Side-chain replacements in a minibinder against a bacterial deaminase domain protein

The target was a bacterial CMP/dCMP-type deaminase domain-containing protein.

Target sequence: MEVINKFALNKEEQKFLSMARNVSCGTFSDRGHRIGCVIKCKNGDLFYGATNVRSRTIGSTCAERMALDQVFFHRNRHPELCVIVGRLPQTDWRRKWSDGEICSPCGVCLETFRQSAQILKLKDVDFLCSSFDGKKILRAKLSELFPTIR

Starting minibinder, 70 residues: SLYREAKRIYDGFKYSTEDERYLDRRARRMAAADPDLQAYVDENAEPIRLSHNPVSHLALIVYRFYEARQ

The predicted pose of the binder on its target:
Amino acid sequence: MEVINKFALNKEEQKFLSMARNVSCGTFSDRGHRIGCVIKCKNGDLFYGATNVRSRTIGSTCAERMALDQVFFHRNRHPELCVIVGRLPQTDWRRKWSDGEICSPCGVCLETFRQSAQILKLKDVDFLCSSFDGKKILRAKLSELFPTIR
Amino acid sequence: SLYREAKRIYDGFKYSTEDERYLDRRARRMAAADPDLQAYVDENAEPIRLSHNPVSHLALIVYRFYEARQ
């Protein structure tokens, strides 16, 4: 996996970043979260999600999980690229945050993606995880974000 | 067992059963006490650091480490 800028992306990938940024406007949060996700499937289908923050974590949904649930709801079997753009509030205690910091999946979402890839018999899933300002992008595979223990 | 403790920590994040600061501290203490786990955490340091929830990501790494050693 590697950190790149947007000019290392092809035009389709740049379009997906822009779409994910726009989808982030659908975030439901009283704490200033803005996280959007676009999943591109092998057949060209696109599925979207935005983070939904509730008073308890169990009732909350990550943008990437919302988009992945849409993949299954619509009976698609080949998610191949997950694009995430986002930020958390600067008051977040878990991590020092700014619009220039990369936003990549949380552990619960990575577990969900790995289980889904096993069910769907996918070899891997590609990820583009962008800072909110679009200037830093993590290019990684699911297998790099959540490696199998040998 | 270490597996059960790791699972309780991760389930604490999933089900919101405990304070996340407390859960994070427990996960980090487990890694500090086990050099092999700490090495695995270090291999995952960048994905954890970049995560929109680094504490749940760390907890998942700790849980999966001991799950694999069952």

All structures and effects described here came from computational prediction, and none was confirmed by experiment.

The first step was N44H, after which the modelled interface was plausibly as stable as before. In the binder's third helix, asparagine and histidine both rested against target Pro147. Nearby, binder Tyr40 exchanged a hydrogen bond to that proline's backbone for a packing contact. The starting design remained the reference, the best design so far and the basis for the next step.

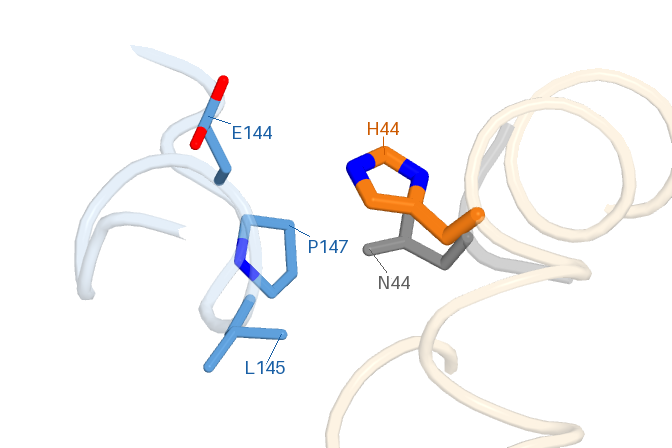
N44H beside target Glu144, Leu145 and Pro147, with the old side chain in gray, the new one in orange and target residues in blue. Here and below, any dashes link polar atoms that lie close in one sampled model; some don't hold up in repeat predictions, and the text doesn't count them.

Y10F, when placed in the reference, seemed highly favorable to predicted binding. Tyr10, in the binder's first helix, had lain against target Val108 and Glu111 and hydrogen bonded to the glutamate. Phenylalanine gave up that bond, kept both neighbors and also reached target Gly107, while binder Lys14 met target Val108. Removing the hydroxyl may have let the ring settle against this target helix without burying a polar group. The variant became the reference.

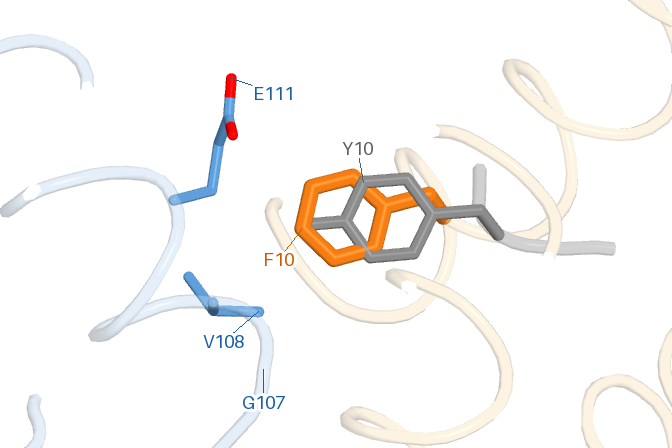
Y10F with target Gly107, Val108 and Glu111.

After L50A, the computed interaction was undisturbed. Leu50, at the end of the binder's third helix, had touched target Ile102 and Leu138. Alanine lost these contacts and a backbone bond to target Arg95, but kept its backbone bonds to target Ser104, suggesting that the main chain mattered more here than the side chain. The reference kept leucine.

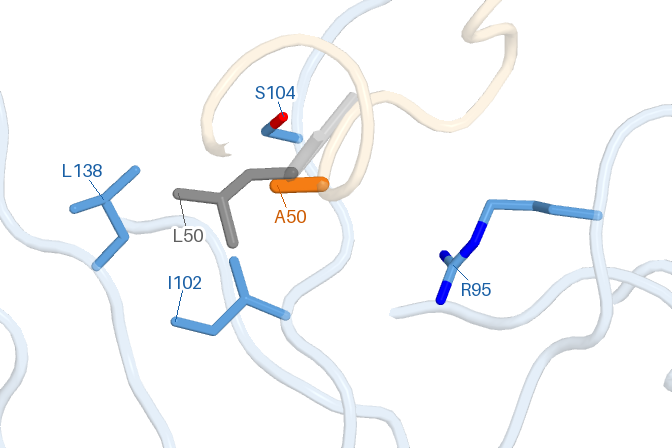
L50A with target Arg95, Ile102, Ser104 and Leu138.

With D24V and E43W together, the binder appeared in the prediction to bind less tightly. Asp24 in its second helix had only grazed target Trp93, and valine found no lasting partner. In its third helix, Glu43 had formed a salt bridge with target Arg150, whereas tryptophan leaned on target Pro147. Losing the charge pair could explain the decline, but neither replacement was tested alone. Both were dropped.

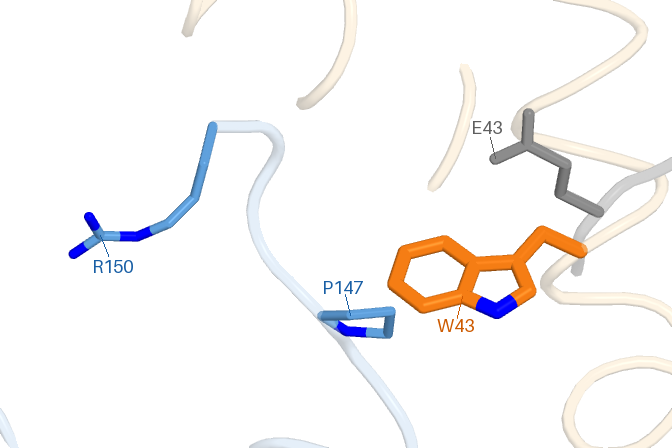
E43W with target Pro147 and Arg150.

When R21L was applied, predicted binding went down. Both arginine and leucine, on the binder's second helix, lay against target Trp93, so the contacts did not explain the loss. One possibility is that the indole ring favors a positively charged neighbor. Arg21 stayed in the reference.

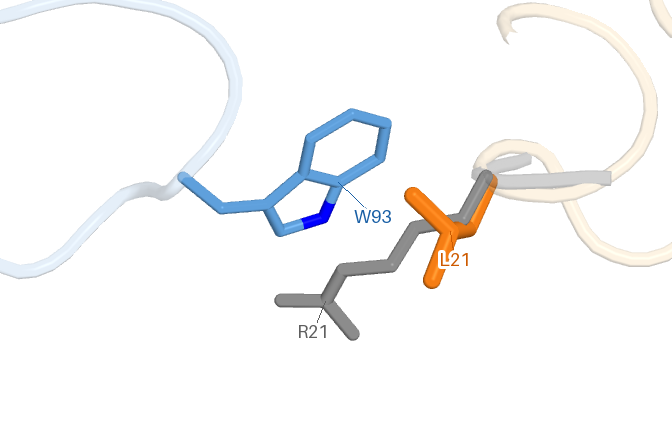
R21L beside target Trp93.

After S16G and Y40F, the modelled interface was plausibly more stable. Binder Ser16 had only skimmed the target loop from Arg56 to Ser60, while glycine made a backbone hydrogen bond to target Thr57. In the binder's third helix, Tyr40 had touched target Ile149, and phenylalanine spread across Pro147, Thr148 and Ile149. A more pliable binder loop, a better seated nonpolar ring or both may have helped. The pair was carried into the new reference.

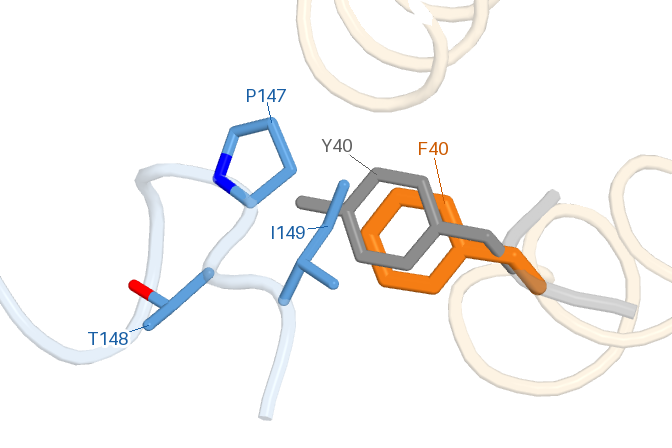
Y40F with target Pro147, Thr148 and Ile149.

Placed in this reference, S56I seemed very unfavorable to computed binding. Ser56, early in the binder's fourth helix, had hydrogen bonded to the backbone of target Gly107. Isoleucine instead pressed on Gly107 and Val108. Binder Asn53 lost touch with target Arg94 and Cys106, and binder His52 with target Trp97. The branched side chain, unable to form the bond, probably also nudged the adjoining binder loop out of place. It was not kept.

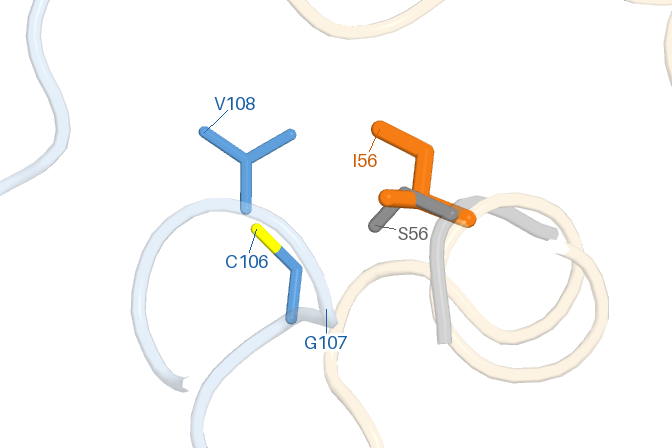
S56I with target Cys106, Gly107 and Val108.

L50Q left the predicted interaction essentially undisturbed. Glutamine retained leucine's contact with target Ile102 and the backbone bonds to Ser104, but lost those with target Leu138 and Arg95. As with alanine, the position seemed tolerant while its backbone pairing held. The reference did not change.

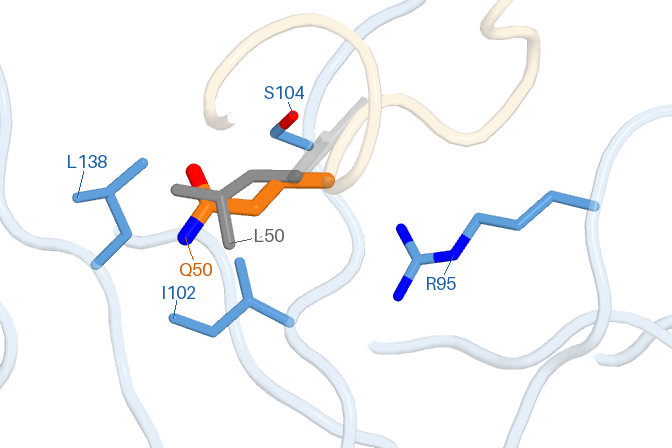
L50Q with target Arg95, Ile102, Ser104 and Leu138.

With S51F, the binder was predicted to hold the target far less tightly. Ser51, in the loop between the binder's third and fourth helices, had bonded through its backbone to target Arg95 and Ser104, and through its hydroxyl to the backbone of target Pro105. The variant could not be placed reliably on the target, so its contacts were unknown. A phenyl ring cannot make the hydroxyl's bond and likely had too little room. Serine was retained.

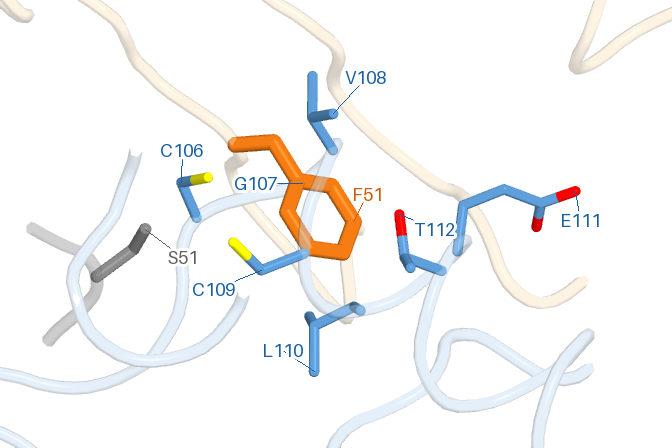
S51F laid onto the earlier design's pose, with target residues Cys106 through Thr112.

When R21K was applied, computed binding stayed flat. Lysine lay against target Trp93 as arginine had. Set beside the loss with leucine, this suggested that a long, positively charged side chain suited the site, perhaps through attraction to the face of the aromatic ring. The reference kept arginine.

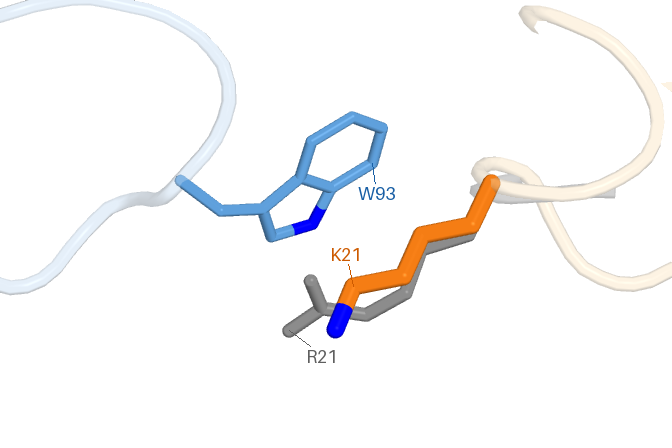
R21K beside target Trp93.

The predicted interface after L60Y was plausibly more stable. Leu60, in the middle of the binder's fourth helix, had contacted target Gly107, Leu110, Phe146 and Pro147. Tyrosine kept the first two and added both packing and a hydrogen bond with target Glu111. Binder His57 also gained a bond to the backbone of target Pro105. The ring probably covered the target helix while carrying its hydroxyl out to the carboxylate. This variant became the reference.

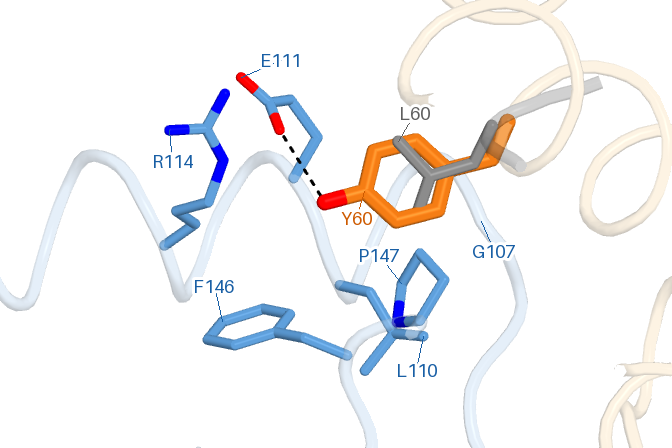
L60Y with target Gly107, Leu110, Glu111, Arg114, Phe146 and Pro147.

G16H and R49D, placed together in the reference, seemed unfavorable to modelled binding. Binder Gly16 by then only brushed the target, whereas histidine met target Arg56 and Gly59 and bonded to the backbone of Ser60. In the binder's third helix, Asp49 kept a backbone bond to target Arg95 and removed the like charge beside it, but lost arginine's salt bridge with target Glu101. Either that loss or the loss of glycine's flexibility might have outweighed the new contacts. Neither replacement was kept.

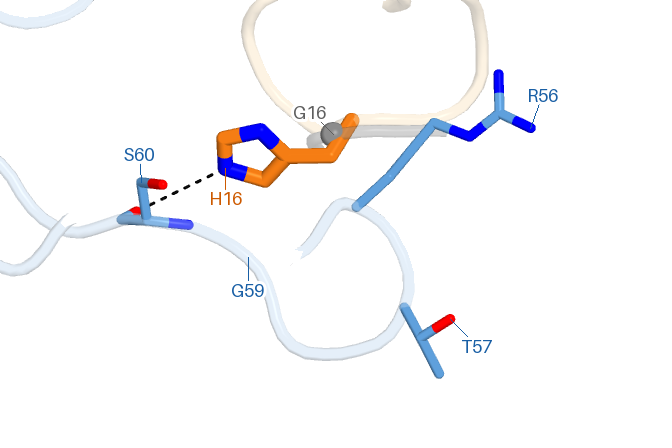
G16H with target Arg56, Thr57, Gly59 and Ser60.

Due to Y60N, the computed interaction was severely undermined. Asparagine touched target Gly107 and Phe146, but lost tyrosine's contacts with target Leu110 and Glu111, including the hydrogen bond. The bond from binder His57 to target Pro105 also disappeared. Since leucine and tyrosine had both served better, the position apparently needed bulk and reach that a short amide lacked. Tyr60 remained in the reference.

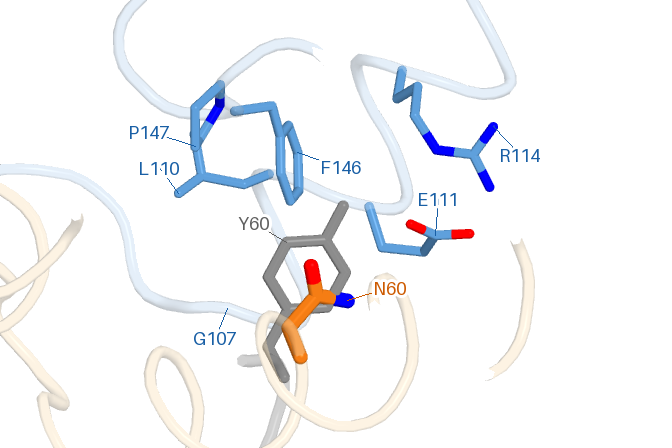
Y60N with target Gly107, Leu110, Glu111, Arg114, Phe146 and Pro147.

With H52Y, the binder appeared to bind less tightly in the prediction. Its loop residue His52 had sat among target Ile35, Cys62, Glu64, Cys103, Pro105 and Cys106, bonding to Glu64 and pairing backbones with Ser104. Tyrosine kept all of this and added packing against target Leu88 and Ser104, so the contacts alone did not account for the decline. The pocket may simply suit the smaller, more polar imidazole. Histidine was retained.

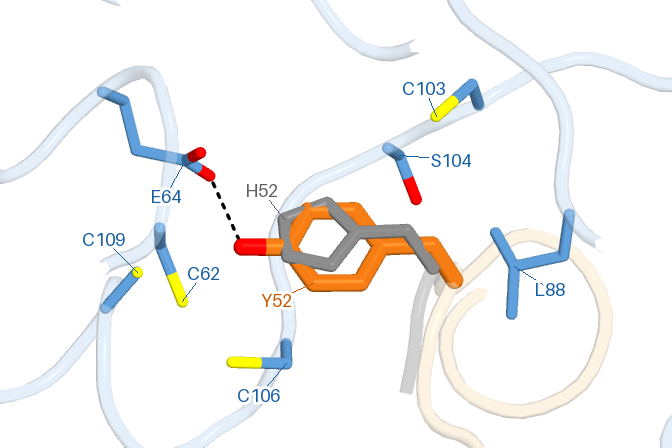
H52Y with target Cys62, Glu64, Leu88, Cys103, Ser104, Cys106 and Cys109.

When Y63K was applied, predicted binding fell sharply. Tyr63, in the binder's fourth helix, had hardly reached target Glu111. Lysine formed a salt bridge with it, as did binder Lys14, but binder Tyr60 lost its hydrogen bond to the same glutamate. Binder His52 also lost packing against target Glu64, and binder His57 its bond to target Pro105. The lysines may have drawn the carboxylate out of a better arrangement, or the lost ring may have supported the binder's own fold. The replacement was discarded.

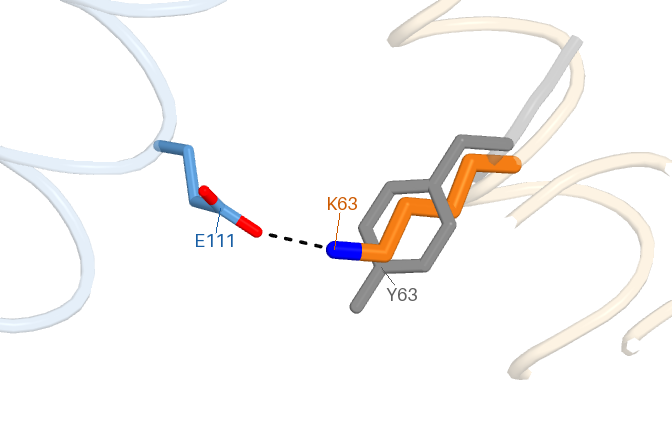
Y63K beside target Glu111.

After T17I and L50M, the modelled interface was plausibly about as stable as before. Binder loop residue Thr17 had no consistent target contact, and isoleucine only grazed target Arg56. Binder Met50 reproduced leucine's contact with target Ile102 and its backbone bonds to Ser104, in keeping with the earlier tolerance there. The pair was not carried forward.

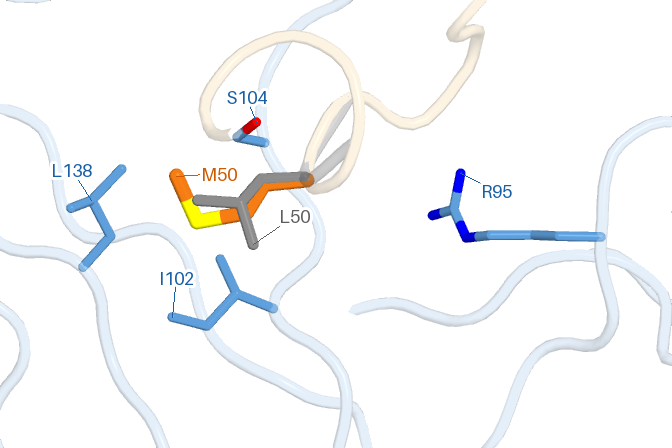
L50M with target Arg95, Ile102, Ser104 and Leu138.

H57M, when placed in the reference, seemed unfavorable to predicted binding. His57, in the binder's fourth helix, had hydrogen bonded to the backbone of target Pro105, while methionine lay against target Leu110. The nonpolar contact apparently did not make up for taking a partner away from a backbone carbonyl. The reference kept histidine.

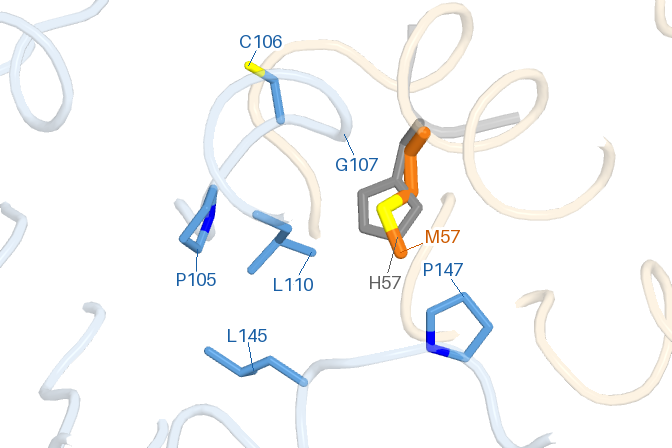
H57M with target Pro105, Cys106, Gly107, Leu110, Leu145 and Pro147.

The best design overall carried Y10F, S16G, Y40F and L60Y. It was predicted to bind far better than the starting design, and its interface was modelled with confidence.

Final sequence: SLYREAKRIFDGFKYGTEDERYLDRRARRMAAADPDLQAFVDENAEPIRLSHNPVSHLAYIVYRFYEARQ

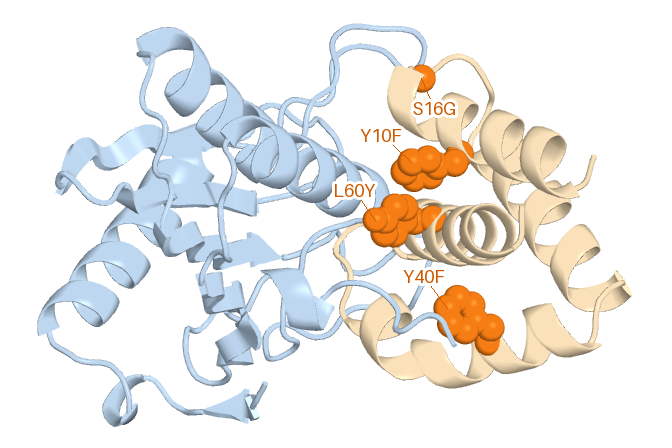
The final complex, with the target in pale blue, the binder in pale orange and the side chains that differ from the start as orange spheres.

Taken together, the predictions favored a binder whose residues 50 to 52 were hydrogen bonded along target Ser104 and Pro105, with histidine at binder position 52 reaching into the pocket at target Glu64. Around this anchor, the binder did best with small, polar serines at positions 51 and 56 and a hydrogen-bonding histidine at 57. Against the target helix from Gly107 to Glu111, aromatic side chains were preferred: phenylalanine at binder position 10, and tyrosine at 60 bonded to target Glu111. Arginine or lysine at binder position 21 suited target Trp93. Binder Phe40, lying over target Pro147 to Ile149, and binder Gly16 were favored as a pair, while binder positions 44 and 50 tolerated the side chains tried.

The predictions argued against bulky nonpolar residues at binder positions 51 and 56, a short polar residue at 60 and lysine at 63, all of which brought large losses. They also disfavored tyrosine at 52, methionine at 57, leucine at 21, and the paired replacements that removed the salt bridges of binder Glu43 or Arg49. Added contacts did not by themselves improve predicted binding, and several losses came where a new contact displaced an existing hydrogen bond or charge pair.